Q: What surface does this antibody Fv cover on its target, a response regulatory domain-containing protein from Bacteria candidate phyla?

A: It covers a helical patch rich in alanine, with exposed aromatic side chains and charged residues nearby. All structures and binding outcomes here are computational predictions, not measurements.

Q: The target sequence is: MRATPLAGVRILLVDDDELVRDSLQEFFVECGAVVVAAASARAGLKAFTQAPPDVLVSDLRMPPGEDGFWLIAAVRALRPEQGGEVPAVAVTGDVIAASQAMAAGFHAVHGKPPRLPDLAALVARLAGVA

The starting binder, numbered sequentially along each chain, is: VH: EVQLLESGGRLVQPGGSLTLSCAASGFTFSSYYMSWLRQAPGKGLEWVSGIDGGIGTTYYAASVKGRFTISRDNSKNTLYLQMNSLTADDTAVYYCAKALEGYPGVLGFDYWGQGTLVTVSS VL: DIQMTQSPSTLSASVGDRVNITCRASQSVYEFLAWYQQKPGKAPKFLMYKADILGTGVPSRFSGSGSGTEFTLTISSLQPDDFATYYCQHGLYNPSTFGQGTKVEIK

Backbone model:
Amino acid sequence: MRATPLAGVRILLVDDDELVRDSLQEFFVECGAVVVAAASARAGLKAFTQAPPDVLVSDLRMPPGEDGFWLIAAVRALRPEQGGEVPAVAVTGDVIAASQAMAAGFHAVHGKPPRLPDLAALVARLAGVA
Amino acid sequence: EVQLLESGGRLVQPGGSLTLSCAASGFTFSSYYMSWLRQAPGKGLEWVSGIDGGIGTTYYAASVKGRFTISRDNSKNTLYLQMNSLTADDTAVYYCAKALEGYPGVLGFDYWGQGTLVTVSS
Amino acid sequence: DIQMTQSPSTLSASVGDRVNITCRASQSVYEFLAWYQQKPGKAPKFLMYKADILGTGVPSRFSGSGSGTEFTLTISSLQPDDFATYYCQHGLYNPSTFGQGTKVEIK
């Protein structure tokens, strides 16, 4: 990793799968990002309101409890100054859920397993650093 | 005080075109999701189209997609609806509405204009 | 699309009555449900959001409950000003859709 394409980009990463969450966090940190990770949609919203990120990266399916659709709706209910307009990427293996994610307020959808260089490029573009 | 004022509604023949305008004041127009909604005579409310404040992502009901175009001019605090290929089913009072908070209107619409009547009749 | 169904379509009531209006969604909208009041010849008036939070200036006799797919608007003691048509609306995602309305009429 000779370049830091996400240098200083603050990412909130929400995924209930510990292995996926840890792998993505490590990858984003290697790209220069500042990452806050959450294991559930409710924990994600709490972290969001405490420190709004530059980009939200969230899984769609996070049983048990609220899912990524609830999370994006709750974020979009926030005022712009509270981060309600935040660029958001859904990460999902569910093709049917992908079309619903855009309607729900995500700006982009990325498949699982993620292609890490493509995901970093997408996040950089949404954060306005590429 | 938030105010929304629609204009441009009139009688149009089937297949015709019409542009509606909504002049907005009393809030930071560019910060809010804005929508057009309509109500046919004696019928309920129908969401028609919406547009984000930021990048200006547009959304359409299936019944109007491809025929209607929503747009906004943030420098003039004005919302627009270009309506093409009108049919009798498009006859309604058209309302301009401001989302309460957030995008794309998740909490509903806290301010509405008085409406402008569009009649499509031969 | 999420379909919103209200019941009853028409309700006859007297001043002082407790009134309940039900809204059912075809799939979960979580708490993201708004209510509106509309009088003849007037634009809709915003009543409440997130199922139970009153809009500014809305009298405390109005209350809401529910989540997921079933929601209720309650008027605890109907006043003359409350004879109107009431609409529910989900805000979960586009397209946002409205219930068909419930008309509250004087008995």

How are mutants judged?

A: Each is built on and compared with the reference, the best design so far. Binder residues are labelled VH or VL.

Q: Does the VH p.Tyr32Asp + VH p.Tyr103Phe mutant lose affinity?

A: Yes, predicted affinity falls. In the reference, VH Tyr32 grazes target Arg79, while VH Tyr103 hydrogen-bonds to target Glu85 and, backbone to backbone, to Arg76. Phenylalanine lacks the hydroxyl that probably serves Glu85, but the mutant cannot be placed reliably, and either replacement may be responsible.

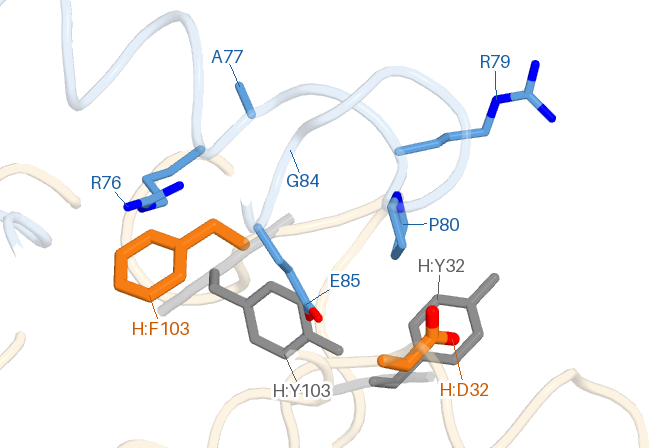
VH p.Tyr32Asp + VH p.Tyr103Phe near target Arg76, Arg79 and Glu85, with old side chains gray, new ones orange and target residues blue. Each close-up shows one of several predicted models, with close polar atoms joined by dashes; some don't hold up in repeat predictions, and the text doesn't count them.

Q: What would you anticipate from VH p.Leu107Val + VL p.Tyr93Phe?

A: A decline in predicted binding. VH Leu107 rests on target Ala77, and VL Tyr93 on target Ala103 and Ala104. The shorter valine may not reach its alanine, although the mutant's position is too uncertain to tell.

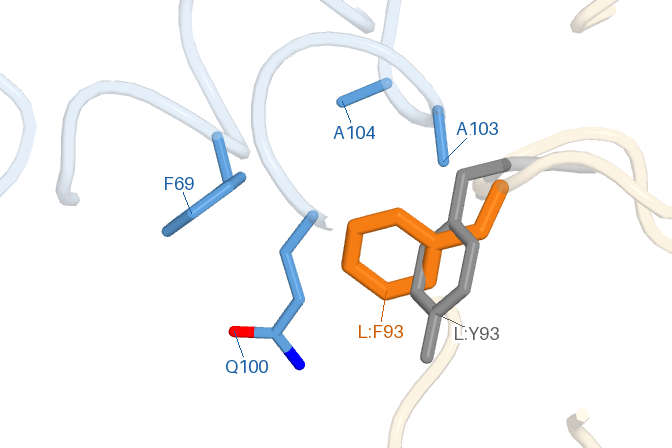
VL p.Tyr93Phe near target Phe69, Gln100, Ala103 and Ala104.

Q: Does VL p.Leu92Tyr hurt binding?

A: Yes, it is predicted to hurt. VL Leu92 only brushes target Phe69, Ala73 and Ala104. A bulky ring may crowd that space, but no dependable arrangement emerges to show it.

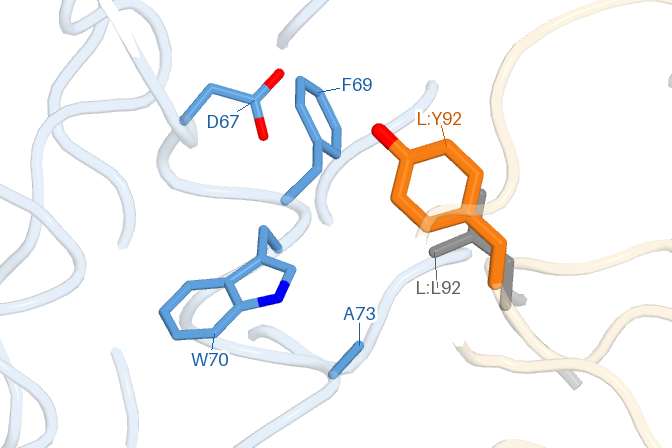
VL p.Leu92Tyr near target Phe69, Trp70 and Ala73.

Q: Would you expect VH p.Pro104Ile to loosen the binder's hold?

A: No, the modelled hold tightens, and this mutant becomes the reference. Both residues lie against target Arg76 from CDR-H3, so the contacts alone do not explain the gain. Isoleucine may offer more nonpolar surface to the arginine's stalk, or free a backbone that proline constrains.

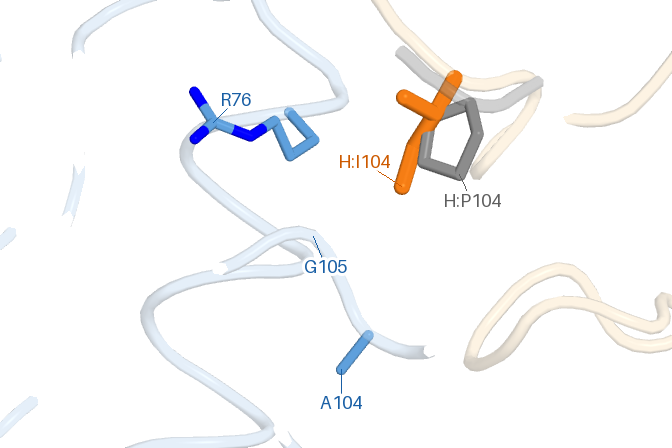
VH p.Pro104Ile near target Arg76, Ala104 and Gly105.

Q: How does VH p.Tyr103Gln + VL p.Tyr30Phe affect affinity?

A: Predicted affinity decreases sharply. VH Tyr103 leans on target Arg76 and Glu85. VL Tyr30, in CDR-L1, hydrogen-bonds to target Asp67 and lies against Phe69 and Trp70. Losing one tyrosine's ring and the other's hydroxyl could weaken both sites, though the new contacts are unresolved.

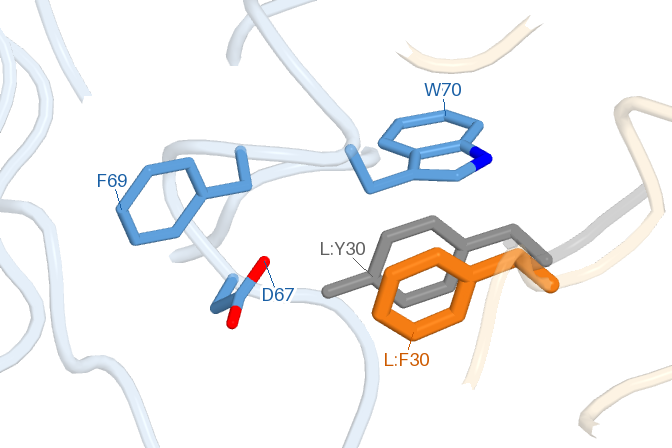
VL p.Tyr30Phe, overlaid on the earlier design's pose, near target Asp67, Phe69 and Trp70.

Q: Does the VH p.Leu107Gly + VL p.Tyr30Leu mutant lose affinity?

A: Yes, the predicted loss is large, with no trustworthy placement. Glycine removes the side chain covering target Ala77, and leucine's side chain cannot hydrogen-bond to target Asp67. Either loss could contribute.

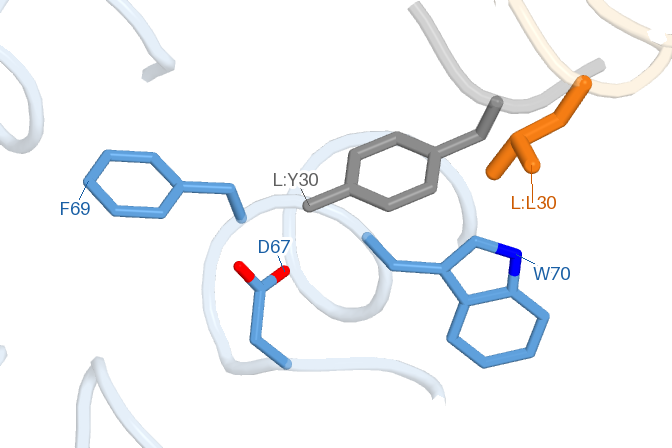
VL p.Tyr30Leu near target Asp67, Phe69 and Trp70.

Q: What outcome would you anticipate for VL p.Ser96Thr?

A: A steep decline in predicted binding. VL Ser96 has no persistent target contact and the mutant's placement is uncertain, so contacts give no explanation. Threonine's extra methyl might distort CDR-L3.

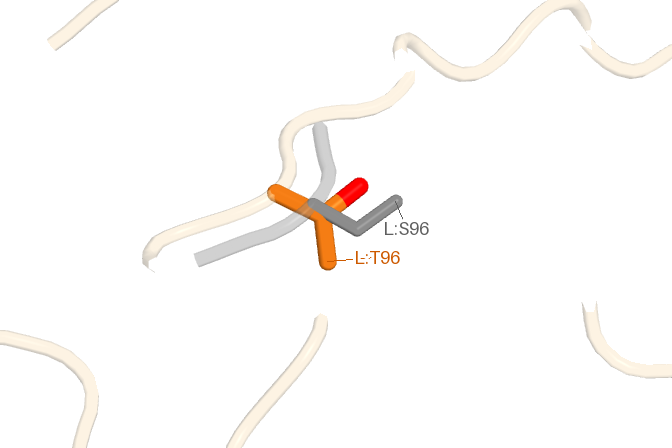
VL p.Ser96Thr, with no target residue close enough to draw.

Q: Does VL p.Tyr30Leu alone hurt binding?

A: Yes, predicted binding suffers badly. The mutant has no reliable bound arrangement, but it isolates the importance of VL Tyr30. Plausibly, the site needs both a hydroxyl for target Asp67 and a ring for Phe69 and Trp70, and leucine offers neither.

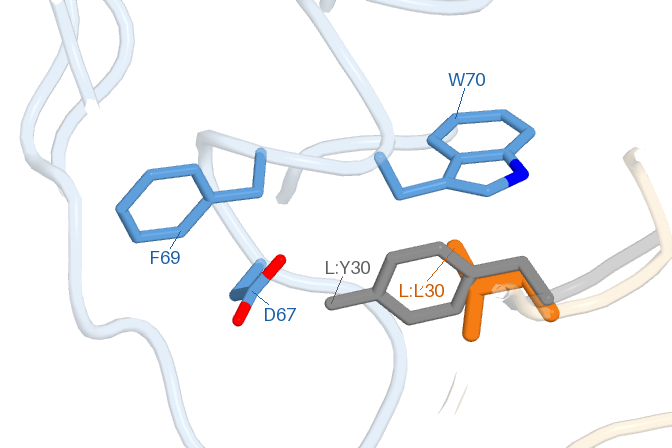
VL p.Tyr30Leu, overlaid on the earlier design's pose, beside target Asp67, Phe69 and Trp70.

Q: Would VH p.Ser31Tyr + VH p.Tyr103Val loosen the hold?

A: Yes, the computed hold loosens. VH Tyr31, in CDR-H1, settles against target Pro80, which serine only grazes. VH Val103 keeps the backbone bond to target Arg76 and the packing with Arg76 and Glu85. No lost contact accounts for the decline, though valine may cover less surface.

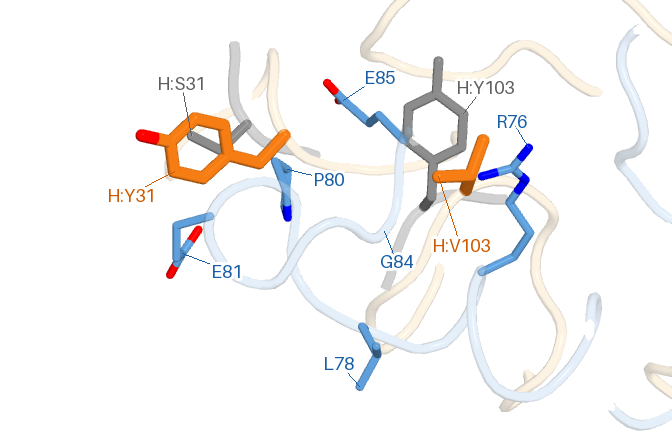
VH p.Ser31Tyr + VH p.Tyr103Val near target Arg76, Pro80 and Glu85.

Q: Evaluate the effect of VH p.Glu101Ser + VL p.Tyr93Arg on affinity.

A: Predicted affinity increases greatly, and both replacements enter the reference. VH Glu101 forms a salt bridge with target Arg79, whereas serine merely brushes Arg76 and Ala77. VL Tyr93 meets target Phe69 and Ala104, whereas arginine lies along Gln100, Ala103 and Ala104. Its long, positively charged side chain may suit that helix end.

Elsewhere, VH Ile104 gains target Gly105 and VL Tyr30 gains target Glu66, while VH Tyr103 loses its backbone bond to target Arg76. The interface seems to resettle, and neither replacement earns sole credit.

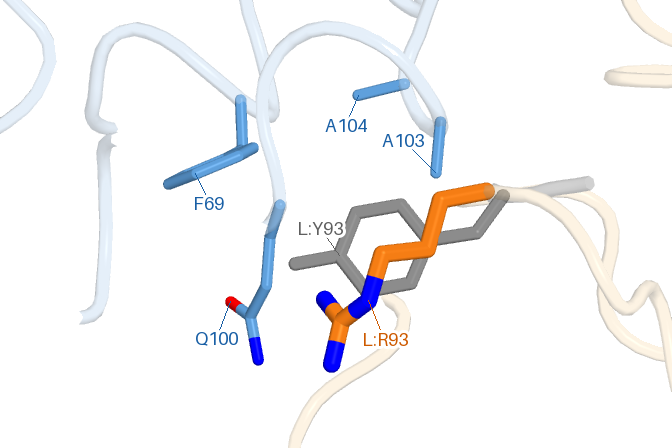
VL p.Tyr93Arg near target Phe69, Gln100, Ala103 and Ala104.

Q: Does the VH p.Leu100Phe + VL p.Arg93Tyr mutant lose affinity?

A: Yes, predicted affinity drops steeply. VH Phe100 skims target Arg79, where leucine has no lasting contact. The restored VL Tyr93 keeps target Ala103 and Ala104 but misses Gln100, and VL Tyr30 loses target Glu66. This fits a useful role for VL Arg93, although the phenylalanine could also cost something.

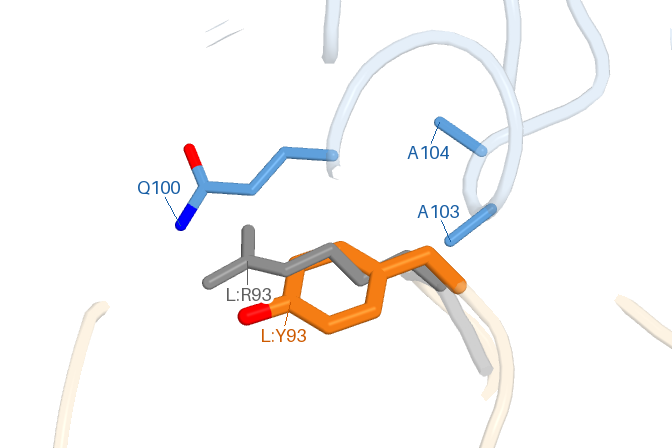
VL p.Arg93Tyr near target Gln100, Ala103 and Ala104.

Q: What would you anticipate from VH p.Ile104Val + VL p.Tyr30Met?

A: A large decline in modelled binding. The smaller VH Val104 keeps target Ala104 but loses Gly105. VL Met30 still meets target Trp70, without the Glu66 contact or the Asp67 hydrogen bond. Nonpolar packing alone again seems insufficient there.

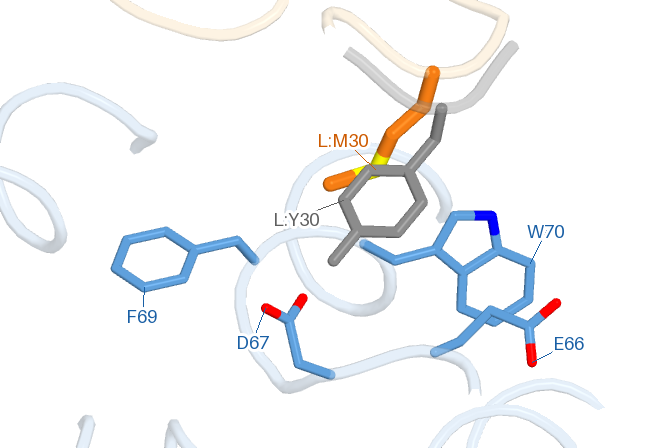
VL p.Tyr30Met near target Glu66, Asp67 and Trp70.

Q: Does VH p.Val106Thr + VL p.Asn94Met hurt binding?

A: Yes, predicted binding weakens. VH Thr106 retains target Ala73 and Ala77 but loses Arg76, and its hydroxyl may suit those methyl groups poorly. VL Met94 keeps the backbone bond to target Ala103 and adds packing there. New contacts of VH Ser101 with target Ala77 and VH Ile104 with target Arg76 apparently do not compensate.

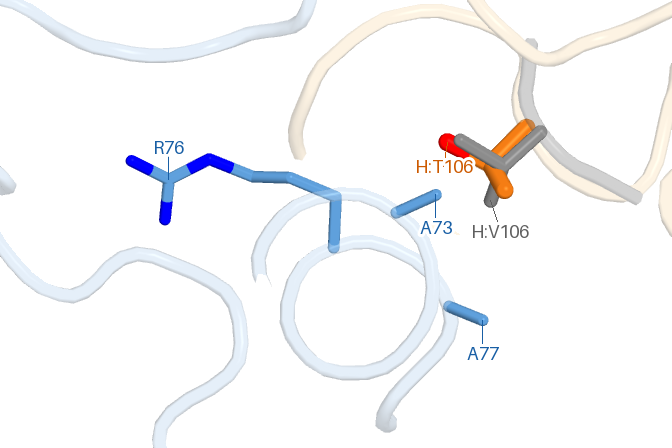
VH p.Val106Thr near target Ala73, Arg76 and Ala77.

Q: Would VL p.Leu92Tyr loosen the present reference's hold?

A: Yes, it is predicted to loosen. Tyrosine presses against target Phe69, which leucine only skims, and VH Ile104 gains target Arg76. However, VL Tyr30 loses target Glu66 and VL Arg93 loses target Ala103, suggesting that the ring displaces its neighbours.

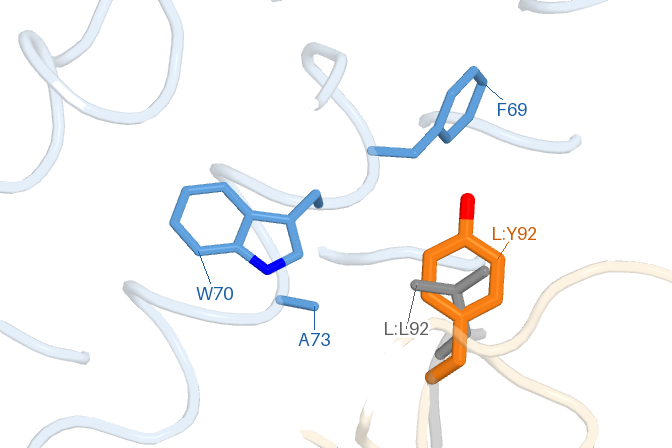
VL p.Leu92Tyr beside target Phe69, Trp70 and Ala73.

Q: What does VH p.Ile55Thr do to affinity?

A: It has no discernible predicted effect, so the reference stays. Either side chain at this CDR-H2 position just grazes target His107, which may be why polarity matters little.

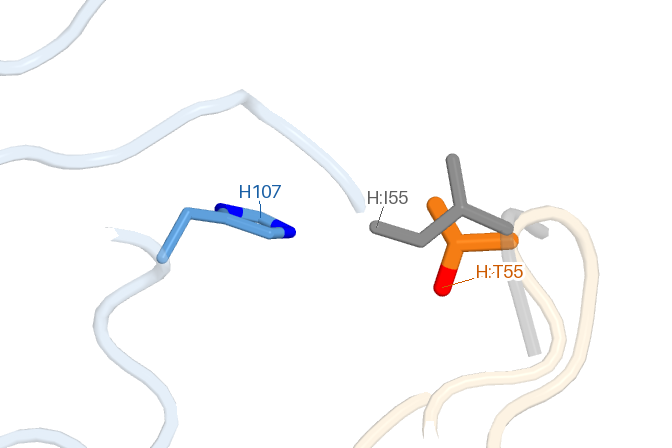
VH p.Ile55Thr near target His107.

Q: Does the VH p.Asp52Ser + VH p.Ile55Thr mutant lose affinity?

A: No, it gains predicted affinity and becomes the reference. Neither VH Asp52 nor its serine replacement steadily touches the target, and VH Thr55 only grazes target His107. However, VH Tyr103 trades target Glu85 for Gly105 and His107. Since threonine alone is neutral, the serine probably matters, by itself or in combination, perhaps by letting CDR-H3 shift once a nearby charge is gone.

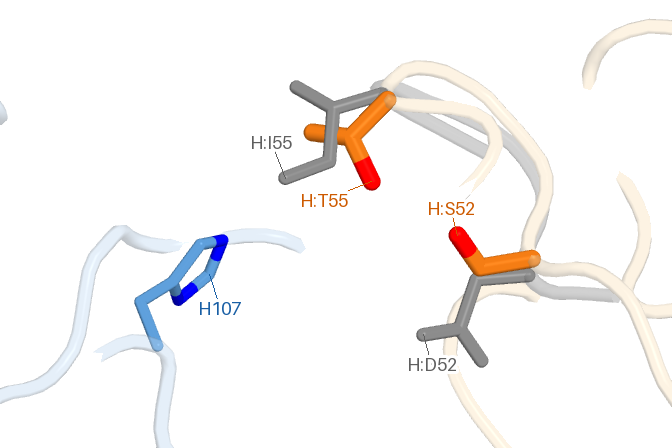
VH p.Asp52Ser + VH p.Ile55Thr near target His107.

Q: What outcome would you anticipate for VH p.Tyr103Leu + VL p.Leu92Glu?

A: A decline in computed binding. VH Leu103 keeps target Arg76 but exchanges Gly105 and His107 for Glu85. VL Glu92 brushes target Phe69 and Ala104, no longer Ala73. VL Tyr30 and VL Arg93 gain target Phe69, while the latter loses target Gln100. The missing ring or a charge beside nonpolar residues could be responsible.

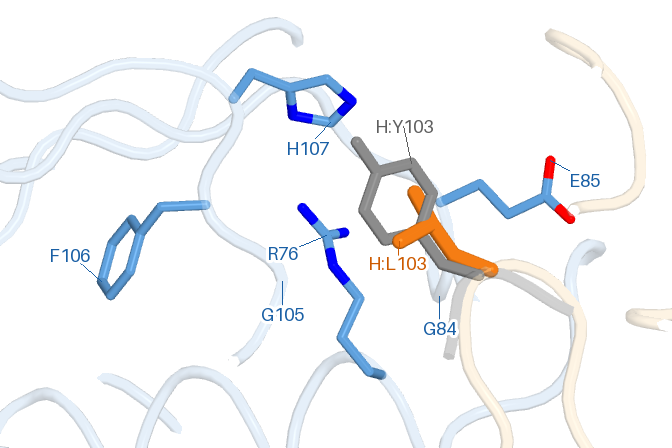
VH p.Tyr103Leu near target Arg76, Glu85, Gly105 and His107.

Q: Which design is best overall?

A: The one carrying VH p.Asp52Ser + VH p.Ile55Thr + VH p.Glu101Ser + VH p.Pro104Ile + VL p.Tyr93Arg. It is predicted to bind far better than the start, with a confidently modelled interface.

Its sequence is: VH: EVQLLESGGRLVQPGGSLTLSCAASGFTFSSYYMSWLRQAPGKGLEWVSGISGGTGTTYYAASVKGRFTISRDNSKNTLYLQMNSLTADDTAVYYCAKALSGYIGVLGFDYWGQGTLVTVSS VL: DIQMTQSPSTLSASVGDRVNITCRASQSVYEFLAWYQQKPGKAPKFLMYKADILGTGVPSRFSGSGSGTEFTLTISSLQPDDFATYYCQHGLRNPSTFGQGTKVEIK

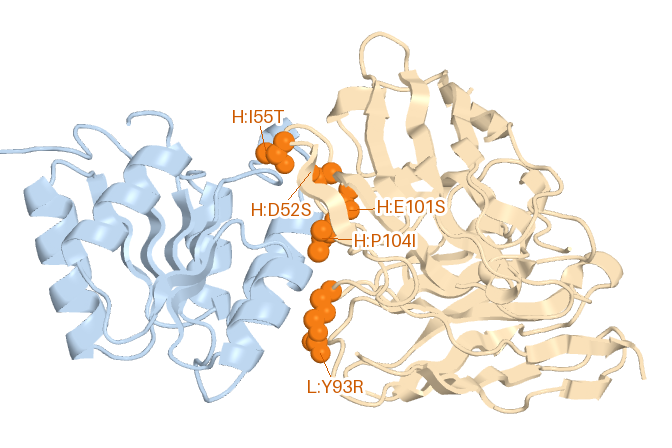
The final complex, with the target pale blue, the binder pale orange and side chains that differ from the start as orange spheres.

Q: What does this target want from a binder?

A: In CDR-L1, the predictions favor VL Tyr30, bonding to target Asp67 and packing against Glu66 and Trp70. The unvaried VL Glu31 and VL Phe32 add a hydrogen bond and packing at target Trp70. In CDR-L3, they favor a long VL Arg93 along target Gln100, Ala103 and Ala104, beside the backbone bond from VL Asn94 to target Ala103.

In CDR-H3, they favor aromatic VH Tyr103 against target Arg76, Gly105 and His107, with aliphatic VH Ile104, Val106 and Leu107 covering the target's alanines and Arg76. Small serines suit VH positions 52 and 101. Many of these preferences rest on paired replacements and remain tentative.

The predictions argue most directly against giving up VL Tyr30, putting a tyrosine ring at VL Leu92, or branching VL Ser96. Less directly, they disfavor shrinking the CDR-H3 packing residues or making them polar.